# Reading a binder interface on RNA pyrophosphohydrolase, one substitution at a time

The target is RNA pyrophosphohydrolase from Streptomyces, an enzyme, possibly shown here as a single domain. Every structure and every binding outcome below is computed by a model; none has been measured.

Target sequence: MTGTWLPPGEYIKTIAQATSYACLYFTDTAGRPVQLRATRAVETWQWPGGNMDPGESPWECAVRECREETGMAFEGEPRLLGAHFIRHQGEAWPANHIGFIFDGGTLTDEQIASFVLDPAEHTEVQVHSLEEWRAIMAPVNFGRLREIDAARRAGTVSYLER

The binder is a small helical protein of 77 residues.

Starting design: MRRKYSEEEVAALRRRAREALRAAIRRVAESEDMSLEDLYFELQGGPEPYPEGPEAFIEMVEDMPAEPLERLLARVE

In silico complex, binder last:
């Protein structure tokens, strides 16, 4: 037994804190990954997604961000492809960060062409094979893409720390 | 469309990015208001896995393709 009881609001301060993000992984009907070109970030290519608001579940966040960033109302069910742990290492972000990567399934060319982007966040959509993405993305980021695509093909869930 | 870079062009971008990043790291090292972590956060726009220390930060450049190198240069030159 613990020697000292704390009220829940005090106790929560003594255990690990984390922020979270959630996103949807899409391919086209040929299995080629669909990614958004970030307007500002050095890491150029992203999945639709973002940080969870207070009170959101990861799934609610993924669907909301998808609508905000692509204009698409995603209608599927939550299907997790990966959990992504980012260890906090400094003052810029004083919390660990946990990603939830959900399966968006496949999109037709018409659906992809219908994306309405916010140019403050994303400038274009591109669709490439994995081999083509390998040539465009930094290796760490491509490794995450490859791992998530493999999880979808295998019907498994991947745990990522990079 | 996005231009394609030859291997020689990417190598030149990488050398230039390395120099610019070293200069930026030196400026950050002399600042009380900014850390290397703050610089990395600004470049990525969020809490991404980041390198520990200036040598690891510069080593990231060695693996970058052209467009990330261009974006880095735009921020730190």
């Amino acid at each position: 037994m613990t020697g000292t009881w704390l009220p829940p609001g005090e106790y929560i301060k003594t255990i690990a804190q984390a922020t979270s993000y959630a996103c949807l992984y899409f391919t086209d009907t040929a299995g080629r990954p669909v990614q958004l070109r970030a307007t500002r970030a050095v890491e150029t290519w992203q999945w639709p997604g973002g940080n969870m608001d207070p009170g959101e579940s990861p799934w609610e966040c993924a669907v909301r961000e998808c609508r905000e960033e692509t204009g698409m109302a995603f209608e599927g069910e939550p299907r997790l492809l990966g959990a992504h742990f980012i260890r906090h290492q400094g003052e810029a972000w004083p919390a660990n960060h946990i990603g939830f990567i959900f399966d968006g399934g496949t999109l037709t060319d018409e659906q992809i062409a219908s994306f309405v982007l916010d140019p403050a966040e994303h400038t274009e959509v591109q669709v490439h094979s994995l081999e083509e993405w390998r040539a465009i993305m930094a290796p760490v980021n491509f490794g995450r893409l490859r791992e998530i695509d493999a999880a979808r093909r295998a019907g498994t869930v991947s745990y990522l720390e990079r | 469309m996005r231009r394609k870079y030859s291997e020689e062009e990417v190598a030149a971008l990488r050398r230039r990015a390395r120099e610019a990043l070293r200069a930026a790291i030196r400026r950050v090292a002399e600042s009380e208001d900014m850390s290397l972590e703050d610089l990395y956060f600004e470049l990525q726009g969020g809490p991404e896995p980041y390198p520990e220390g200036p040598e690891a930060f510069i080593e990231m450049v060695e693996d970058m393709p052209a467009e990330p190198l261009e974006r880095l240069l735009a921020r730190v030159e």

In its modelled pose, helices 2 and 4 lie along a stretch of the target running from Arg37 to Trp45. From helix 2, the binder's Leu43 rests against the target's Val42 and shares a backbone-to-backbone hydrogen bond with it, Glu42 forms a salt bridge with Arg40, and Phe41 sits against Ala92 and Trp93. From helix 4, Glu67 pairs with Arg37, while the side chains of Arg71 and Arg75 hydrogen-bond to the target's backbone at Ala38, Arg40 and Ala41. Between the helices, a loop places Pro47 against Trp93 and His97, Pro49 against Ile86, and Glu48 in a salt bridge with Arg144. Asp63 and Pro65 reach the target's Ile136 to Pro139. Binder Arg2 sits near Arg37, a like charge.

This design is the first running best. A variant replaces it only by ranking better.

## 1. L43Y + E67A

What happens if Leu43 on helix 2 becomes tyrosine while Glu67 on helix 4 becomes alanine? The variant ranks worse, and the starting design remains the running best. Leu43 had been resting on the target's Val42, and Glu67 had paired with Arg37 and touched Thr44. The model does not settle on a placement for the variant, so its new contacts can't be read. Alanine carries no charge to pair with Arg37, but with two substitutions made together the loss can't be assigned to either.

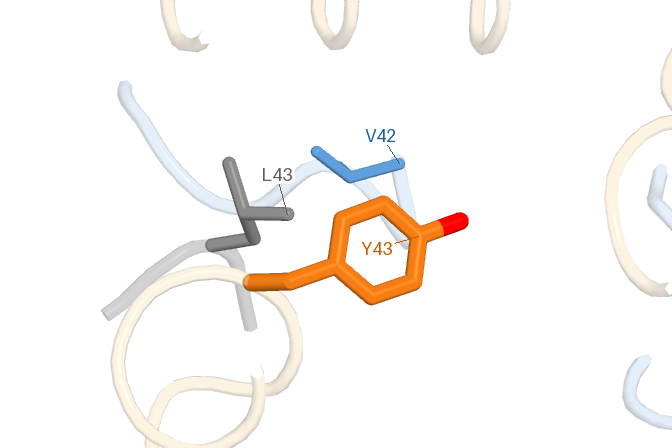
Close-up of L43Y laid onto the earlier design's pose, with the old side chain gray, the new one orange and the target's Val42 blue. Only one of the repeated predictions is pictured each time, with dashes for its possible hydrogen bonds; the description keeps to bonds found in a majority of the models.

## 2. R2E

Binder Arg2 lies in the loop before helix 1, close to the target's positively charged Arg37. Would a negative charge do better there? For R2E, predicted binding is unchanged, so it is not carried forward. The like-charge proximity disappears, but glutamate finds no lasting partner on the target. Perhaps removing a repulsion counts for little when no attraction takes its place.

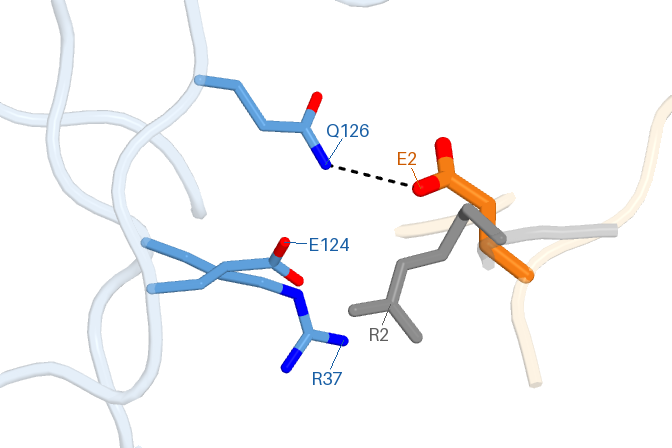
Close-up of R2E, with the target's Arg37, Glu124 and Gln126.

## 3. L72F

Leu72, on helix 4, only grazes the target's Val42. Can a larger aromatic ring make more of that spot? With L72F, predicted binding is reduced, and the running best stands. No dependable pose emerges for the variant, so whether the ring reaches Val42 is unknown. Phenylalanine is bulkier than leucine, and the space here may not accommodate it.

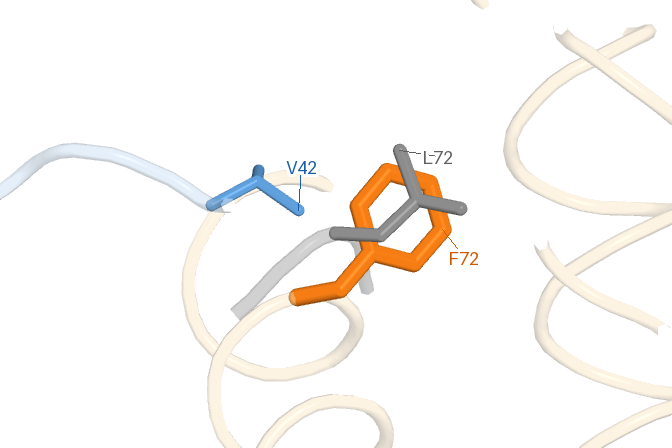
Close-up of L72F laid onto the earlier design's pose, with the target's Val42.

## 4. P47M

Pro47 sits in the loop after helix 2, against the target's Trp93 and His97. Does a longer, flexible, nonpolar side chain serve as well? The predicted effect of P47M is negative, and proline stays. The variant's position is too uncertain to show which contacts survive. Methionine is still nonpolar, so lost greasiness is an unlikely cause; its greater size is a possible one.

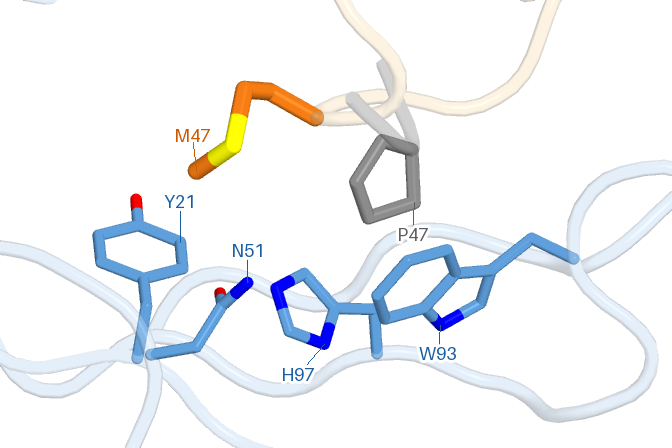
Close-up of P47M laid onto the earlier design's pose, with the target's Tyr21, Asn51, Trp93 and His97.

## 5. L43Y + E52P

Tyrosine returns at position 43, this time with Glu52 changed to proline in a loop that makes no lasting contact with the target. Does the new partner alter the picture? The variant ranks worse than the running best, and neither substitution is kept. Again the model offers no reliable placement. Leu43 is the residue that had been touching Val42, which makes it the natural suspect, but this pair alone can't clear E52P.

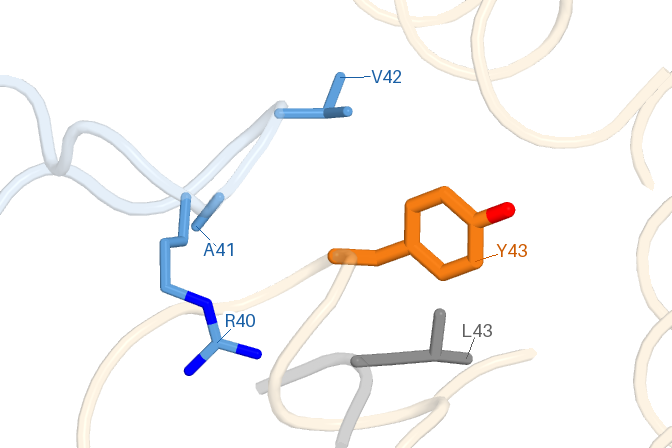
Close-up of L43Y, with the target's Arg40, Ala41 and Val42.

## 6. D38L

Asp38, on helix 2, makes only slight contact with the target's Ala92. What if that charged side chain becomes a nonpolar one? Predicted binding is improved, and D38L joins the running best. Leu38 now rests firmly against Ala92. The gain comes despite losses elsewhere: Glu42 no longer forms its salt bridge with Arg40, and Glu67 lets go of Thr44. A likely reason is that small, nonpolar Ala92 suits leucine better than a charged aspartate.

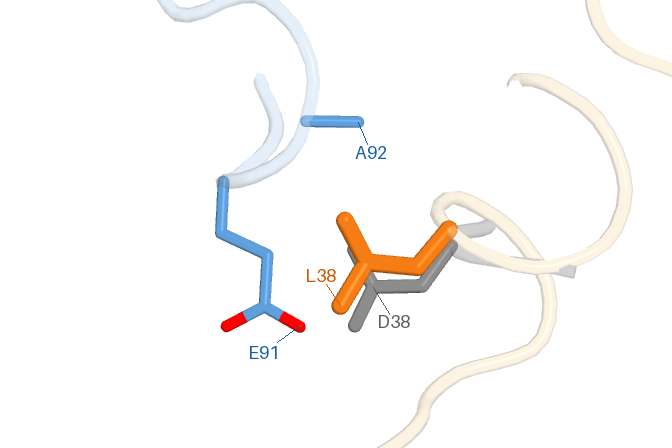
Close-up of D38L, with the target's Glu91 and Ala92.

## 7. P47L

With Leu38 in place, is position 47 any more open to change? Leucine is nonpolar like proline, and more compact than methionine. P47L ranks worse, so the running best keeps Pro47 against Trp93 and His97. The variant's pose is again unresolved. Leucine, too, is larger than proline, so limited room remains a reasonable guess.

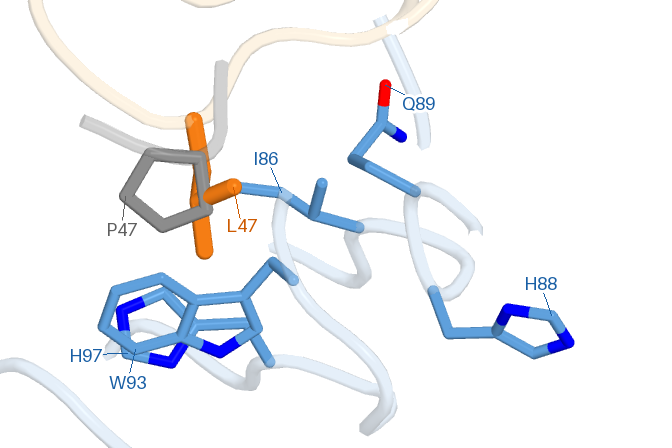
Close-up of P47L, with the target's Ile86, His88, Gln89, Trp93 and His97.

## 8. L72R

Position 72 grazes Val42, and the target's Glu43 is nearby. Might a positive charge on helix 4 find a use there? The predicted effect of L72R is strongly negative, and Leu72 remains. No trustworthy pose shows where the arginine goes. Arginine is both larger than leucine and charged, a doubtful match for nonpolar Val42; size is the feature it shares with the phenylalanine tried earlier.

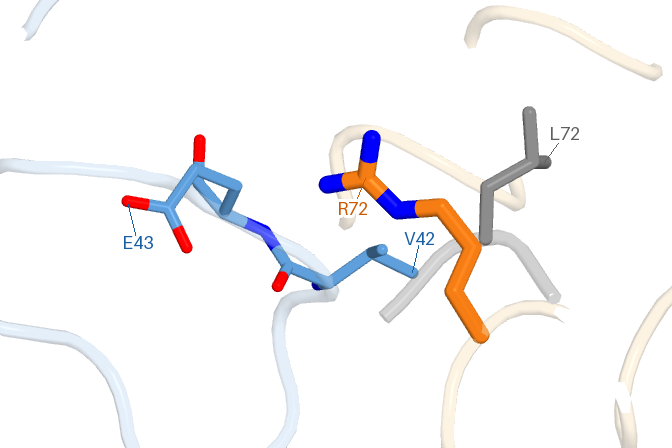
Close-up of L72R, with the target's Val42 and Glu43.

## 9. P68W

Pro68, near the start of helix 4, makes slight contact with the target's Val42 and Thr44. What does the largest aromatic side chain do in its place? Predicted binding is greatly improved, and P68W joins D38L in the running best. Trp68 now lies against Val42, and binder Met64 gains a contact with Ala138. The broad, largely nonpolar surface of tryptophan probably covers Val42 better than proline could.

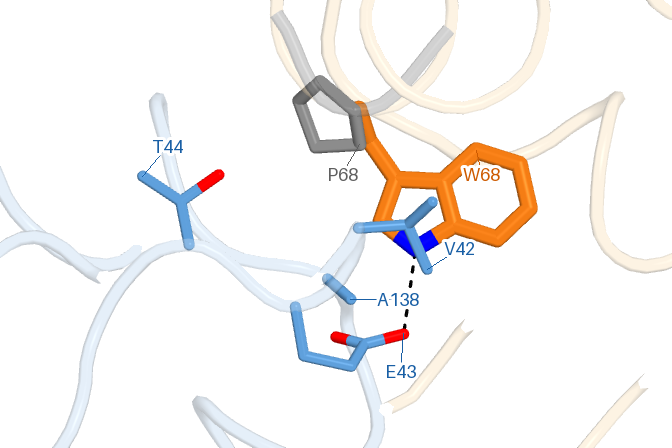
Close-up of P68W, with the target's Val42, Glu43, Thr44 and Ala138.

## 10. M1F

Met1 starts the chain and has no lasting contact with the target. Is it therefore free to become phenylalanine? Far from it: M1F ranks much worse, and Met1 is retained. The contacts don't explain this. The old residue had none to lose, and the variant's pose is too unsure to reveal new ones.

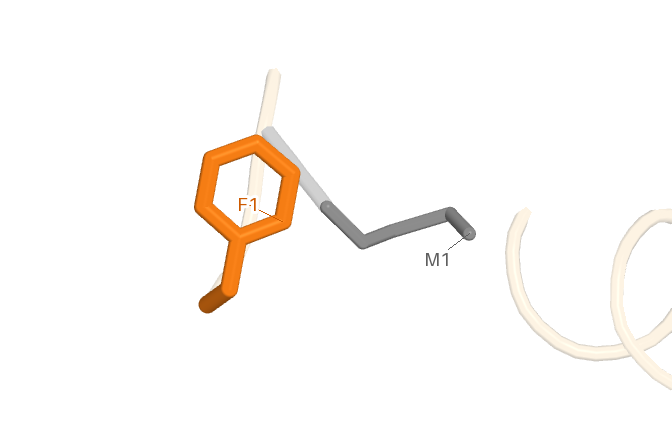
Close-up of M1F laid onto the earlier design's pose, with no target residue near enough to be drawn.

## 11. I58V

Ile58, on helix 3, also lacks lasting contact with the target. Does trimming it to valine matter? Predicted binding is unchanged, and the running best keeps Ile58. Valine touches the target no more than isoleucine did. Elsewhere, binder Arg2 moves against Arg37, despite their like charges, and forms a salt bridge with the target's Glu124, yet the ranking doesn't shift. The substitution itself is a small one between similar nonpolar side chains, consistent with a small effect.

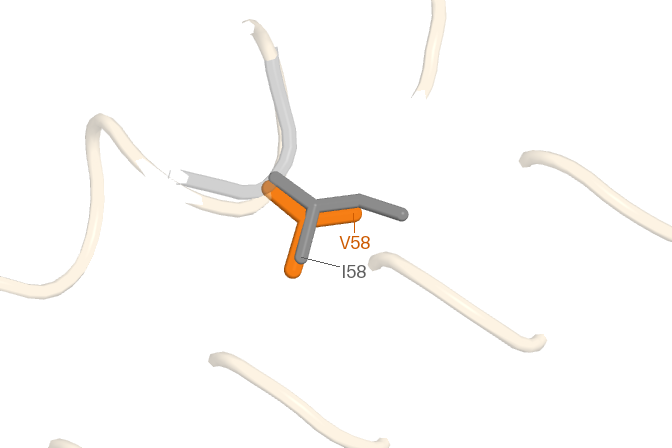
Close-up of I58V, with no target residue near enough to be drawn.

## 12. P47R

Could position 47 instead take a long, positively charged side chain? Predicted binding is greatly reduced by P47R, and proline holds its place against Trp93 and His97. Once more the model gives no clear pose for the variant. Arginine is much larger than proline and brings a charge as well; either could contribute, though size is what it has in common with methionine and leucine.

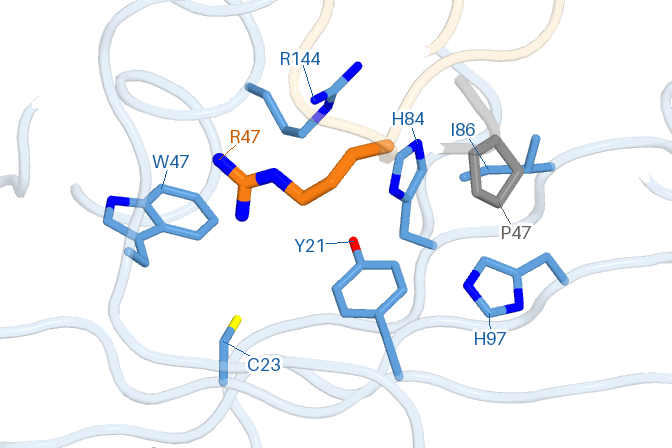
Close-up of P47R laid onto the earlier design's pose, with the target's Tyr21, Cys23, Trp47, His84, Ile86, His97 and Arg144.

## 13. R2N + E67L

In the running best, Arg2 has no lasting target contact, while Glu67 holds a salt bridge with Arg37. What if the first becomes asparagine and the second leucine? The variant ranks better, and both substitutions are carried forward. Asn2 hydrogen-bonds to the target's Gln126. Leu67 gives up the salt bridge but rests against Arg37 and Thr44, and the side chain of binder Arg71 adds a hydrogen bond to the backbone of Thr39. The new contacts fit the gain, but nothing here separates the share of one substitution from the other.

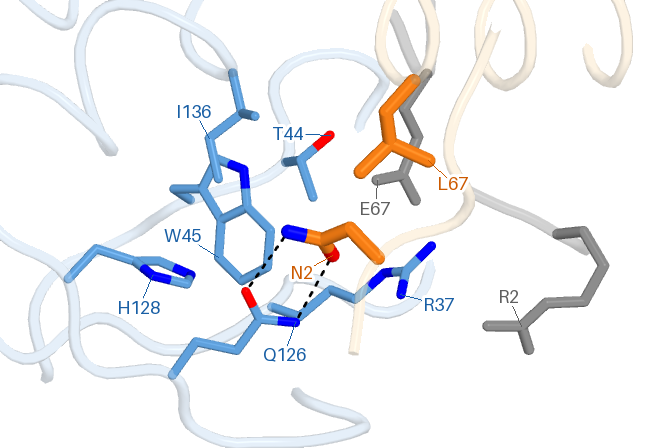
Close-up of E67L + R2N, with the target's Arg37, Thr44, Trp45, Gln126, His128 and Ile136.

## 14. Q44K + R75Q

Gln44, at the end of helix 2, lightly meets the target's Ala41 and Glu43. Arg75, on helix 4, hydrogen-bonds to the backbone of Arg40 while sitting close to that residue's like charge. Does adding a charge at 44 and removing one at 75 help? The predicted effect is strongly negative, and neither substitution is kept. Easing the like charges at Arg40 brings no visible benefit in this combination. The pose is unclear, and the blame can't be divided.

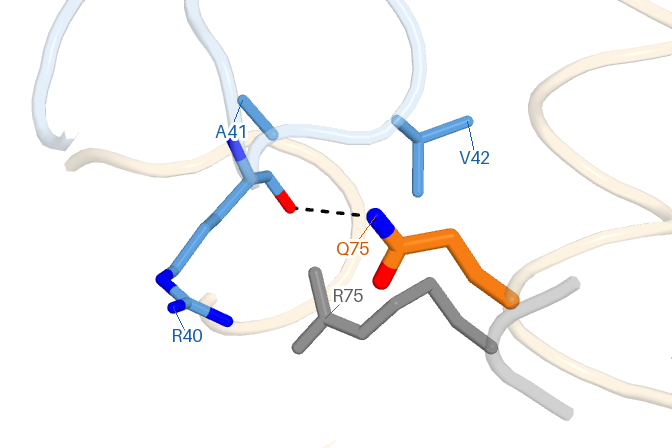
Close-up of R75Q, with the target's Arg40, Ala41 and Val42.

## 15. P49K + R71F

Pro49 rests against the target's Ile86 and Arg162. Arg71 reaches the backbone of Ala38, Thr39 and Ala41, hydrogen-bonds to Thr44, and lies along Val42. Can lysine and phenylalanine replace them? The variant ranks far worse, and the running best is unchanged. No firm pose is available. The phenylalanine side chain cannot form Arg71's hydrogen bonds, which may account for part of the loss, but P49K was altered at the same time.

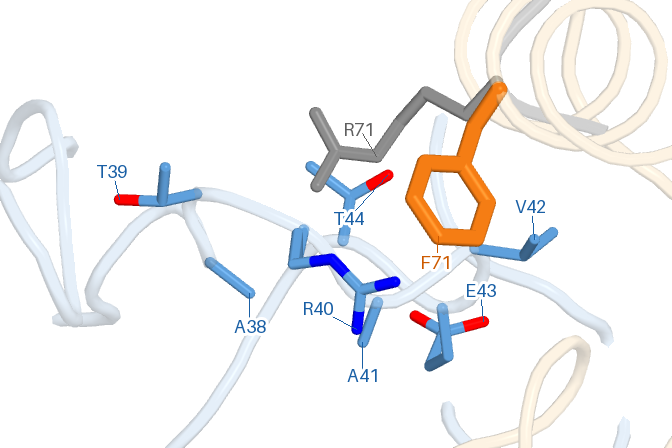
Close-up of R71F laid onto the earlier design's pose, with the target's Ala38, Thr39, Arg40, Ala41, Val42, Glu43 and Thr44.

## 16. L38D

Leu38 now touches both Glu91 and Ala92. With the other carried substitutions in place, does the original aspartate do just as well? No: predicted binding is greatly reduced, and leucine stays. Asp38 keeps only a faint contact with Ala92. Asn2 loses Gln126, Ser35 loses its hydrogen bond to Glu91, and Asp63 leaves Pro139. Some contacts are gained: Gln44's backbone bonds to Thr44, Pro65 meets Ala135, and Arg71 forms a salt bridge with Glu43. They don't make up the difference. A charged side chain is probably a poor match for Ala92.

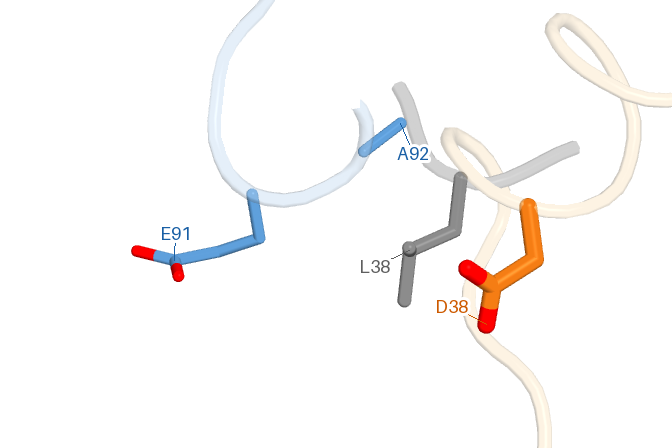
Close-up of L38D, with the target's Glu91 and Ala92.

## 17. L43Y

What does tyrosine at position 43 do with no other substitution beside it? It ranks far worse than the running best, so Leu43 stays against Val42. The pose is unresolved, leaving the fate of the backbone hydrogen bond unknown. Tyrosine is larger than leucine and carries a polar hydroxyl, either of which may suit this nonpolar contact badly.

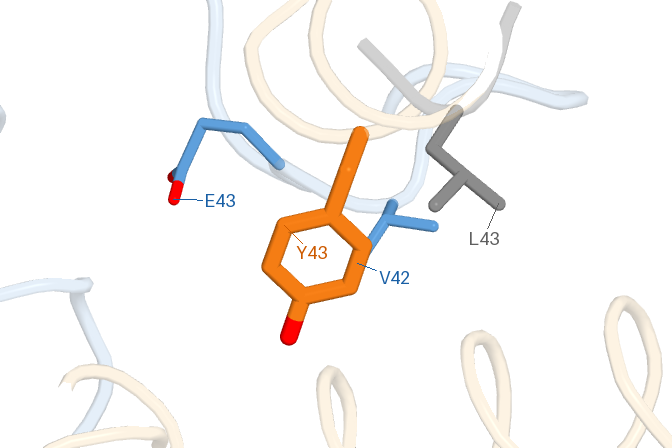
Close-up of L43Y laid onto the earlier design's pose, with the target's Val42 and Glu43.

## 18. P47W

Tryptophan at position 47 could offer an aromatic surface to Trp93 and His97. Does it improve on proline? Predicted binding is greatly reduced, and Pro47 is kept. Here the pose is readable: Trp47 touches Trp93, His97 and also Ile86. Backbone hydrogen bonds from Gln44 to Thr44 and from Tyr50 to Gln89 appear, as does a contact between Pro65 and Ala135. Meanwhile Asn2 loses Gln126, Pro49 loses Ile86, and Asp63 loses Pro139. Tryptophan's bulk may disturb its surroundings, but the contacts alone don't explain so large a drop.

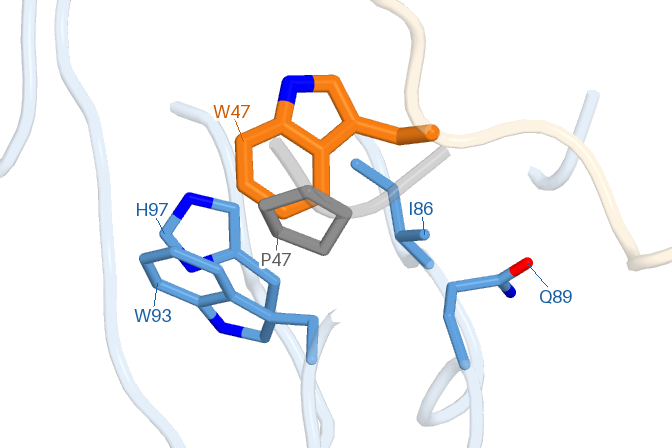
Close-up of P47W, with the target's Ile86, Gln89, Trp93 and His97.

## The best design

The overall best is the running best carrying R2N + D38L + E67L + P68W. It ranks far better than the starting design, and its predicted interface is confident.

Best design: MNRKYSEEEVAALRRRAREALRAAIRRVAESEDMSLELLYFELQGGPEPYPEGPEAFIEMVEDMPALWLERLLARVE

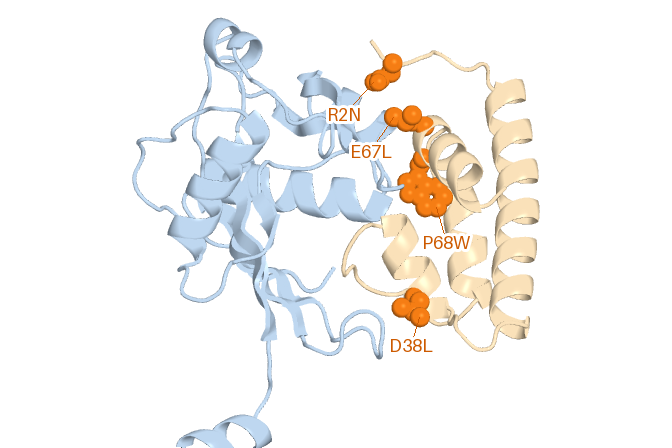
The whole complex, with the target pale blue, the binder pale orange, and the side chains that differ from the start shown as orange spheres.

## What this target wants from a binder

The predictions favor nonpolar side chains where the binder meets Val42 and Ala92. The clearest case is position 38, tested alone in both directions: leucine beside Ala92 ranks better, aspartate worse. At position 68, tryptophan over Val42 brings a large predicted gain.

Size must suit the position, however. Leucine is favored at 43, where tyrosine ranks worse alone and in both pairs, and at 72, where phenylalanine and arginine both fail. Proline is favored at 47: methionine, leucine, arginine and tryptophan, all larger, rank worse. The tryptophan there also warns against judging a variant by its added contacts.

Leucine at 67 and asparagine at 2 are favored as a pair, with their separate shares unknown. Glutamate at 2, tried alone in the starting design, changes nothing.

On helix 4, the predictions favor keeping Arg71 and Arg75, whose side chains hydrogen-bond to the target's backbone between Ala38 and Ala41. That advice is tentative, since each was changed only alongside another residue. Phe41, Glu48 and Pro65 also support the modelled interface, but were never varied.

Distance from the target is no guarantee of freedom: valine at 58 is tolerated, while phenylalanine at 1 is strongly disfavored for reasons the contacts don't show. What to avoid, then, is charge against Ala92, extra bulk at 43, 47 or 72, and the assumption that a residue without contacts can be changed safely.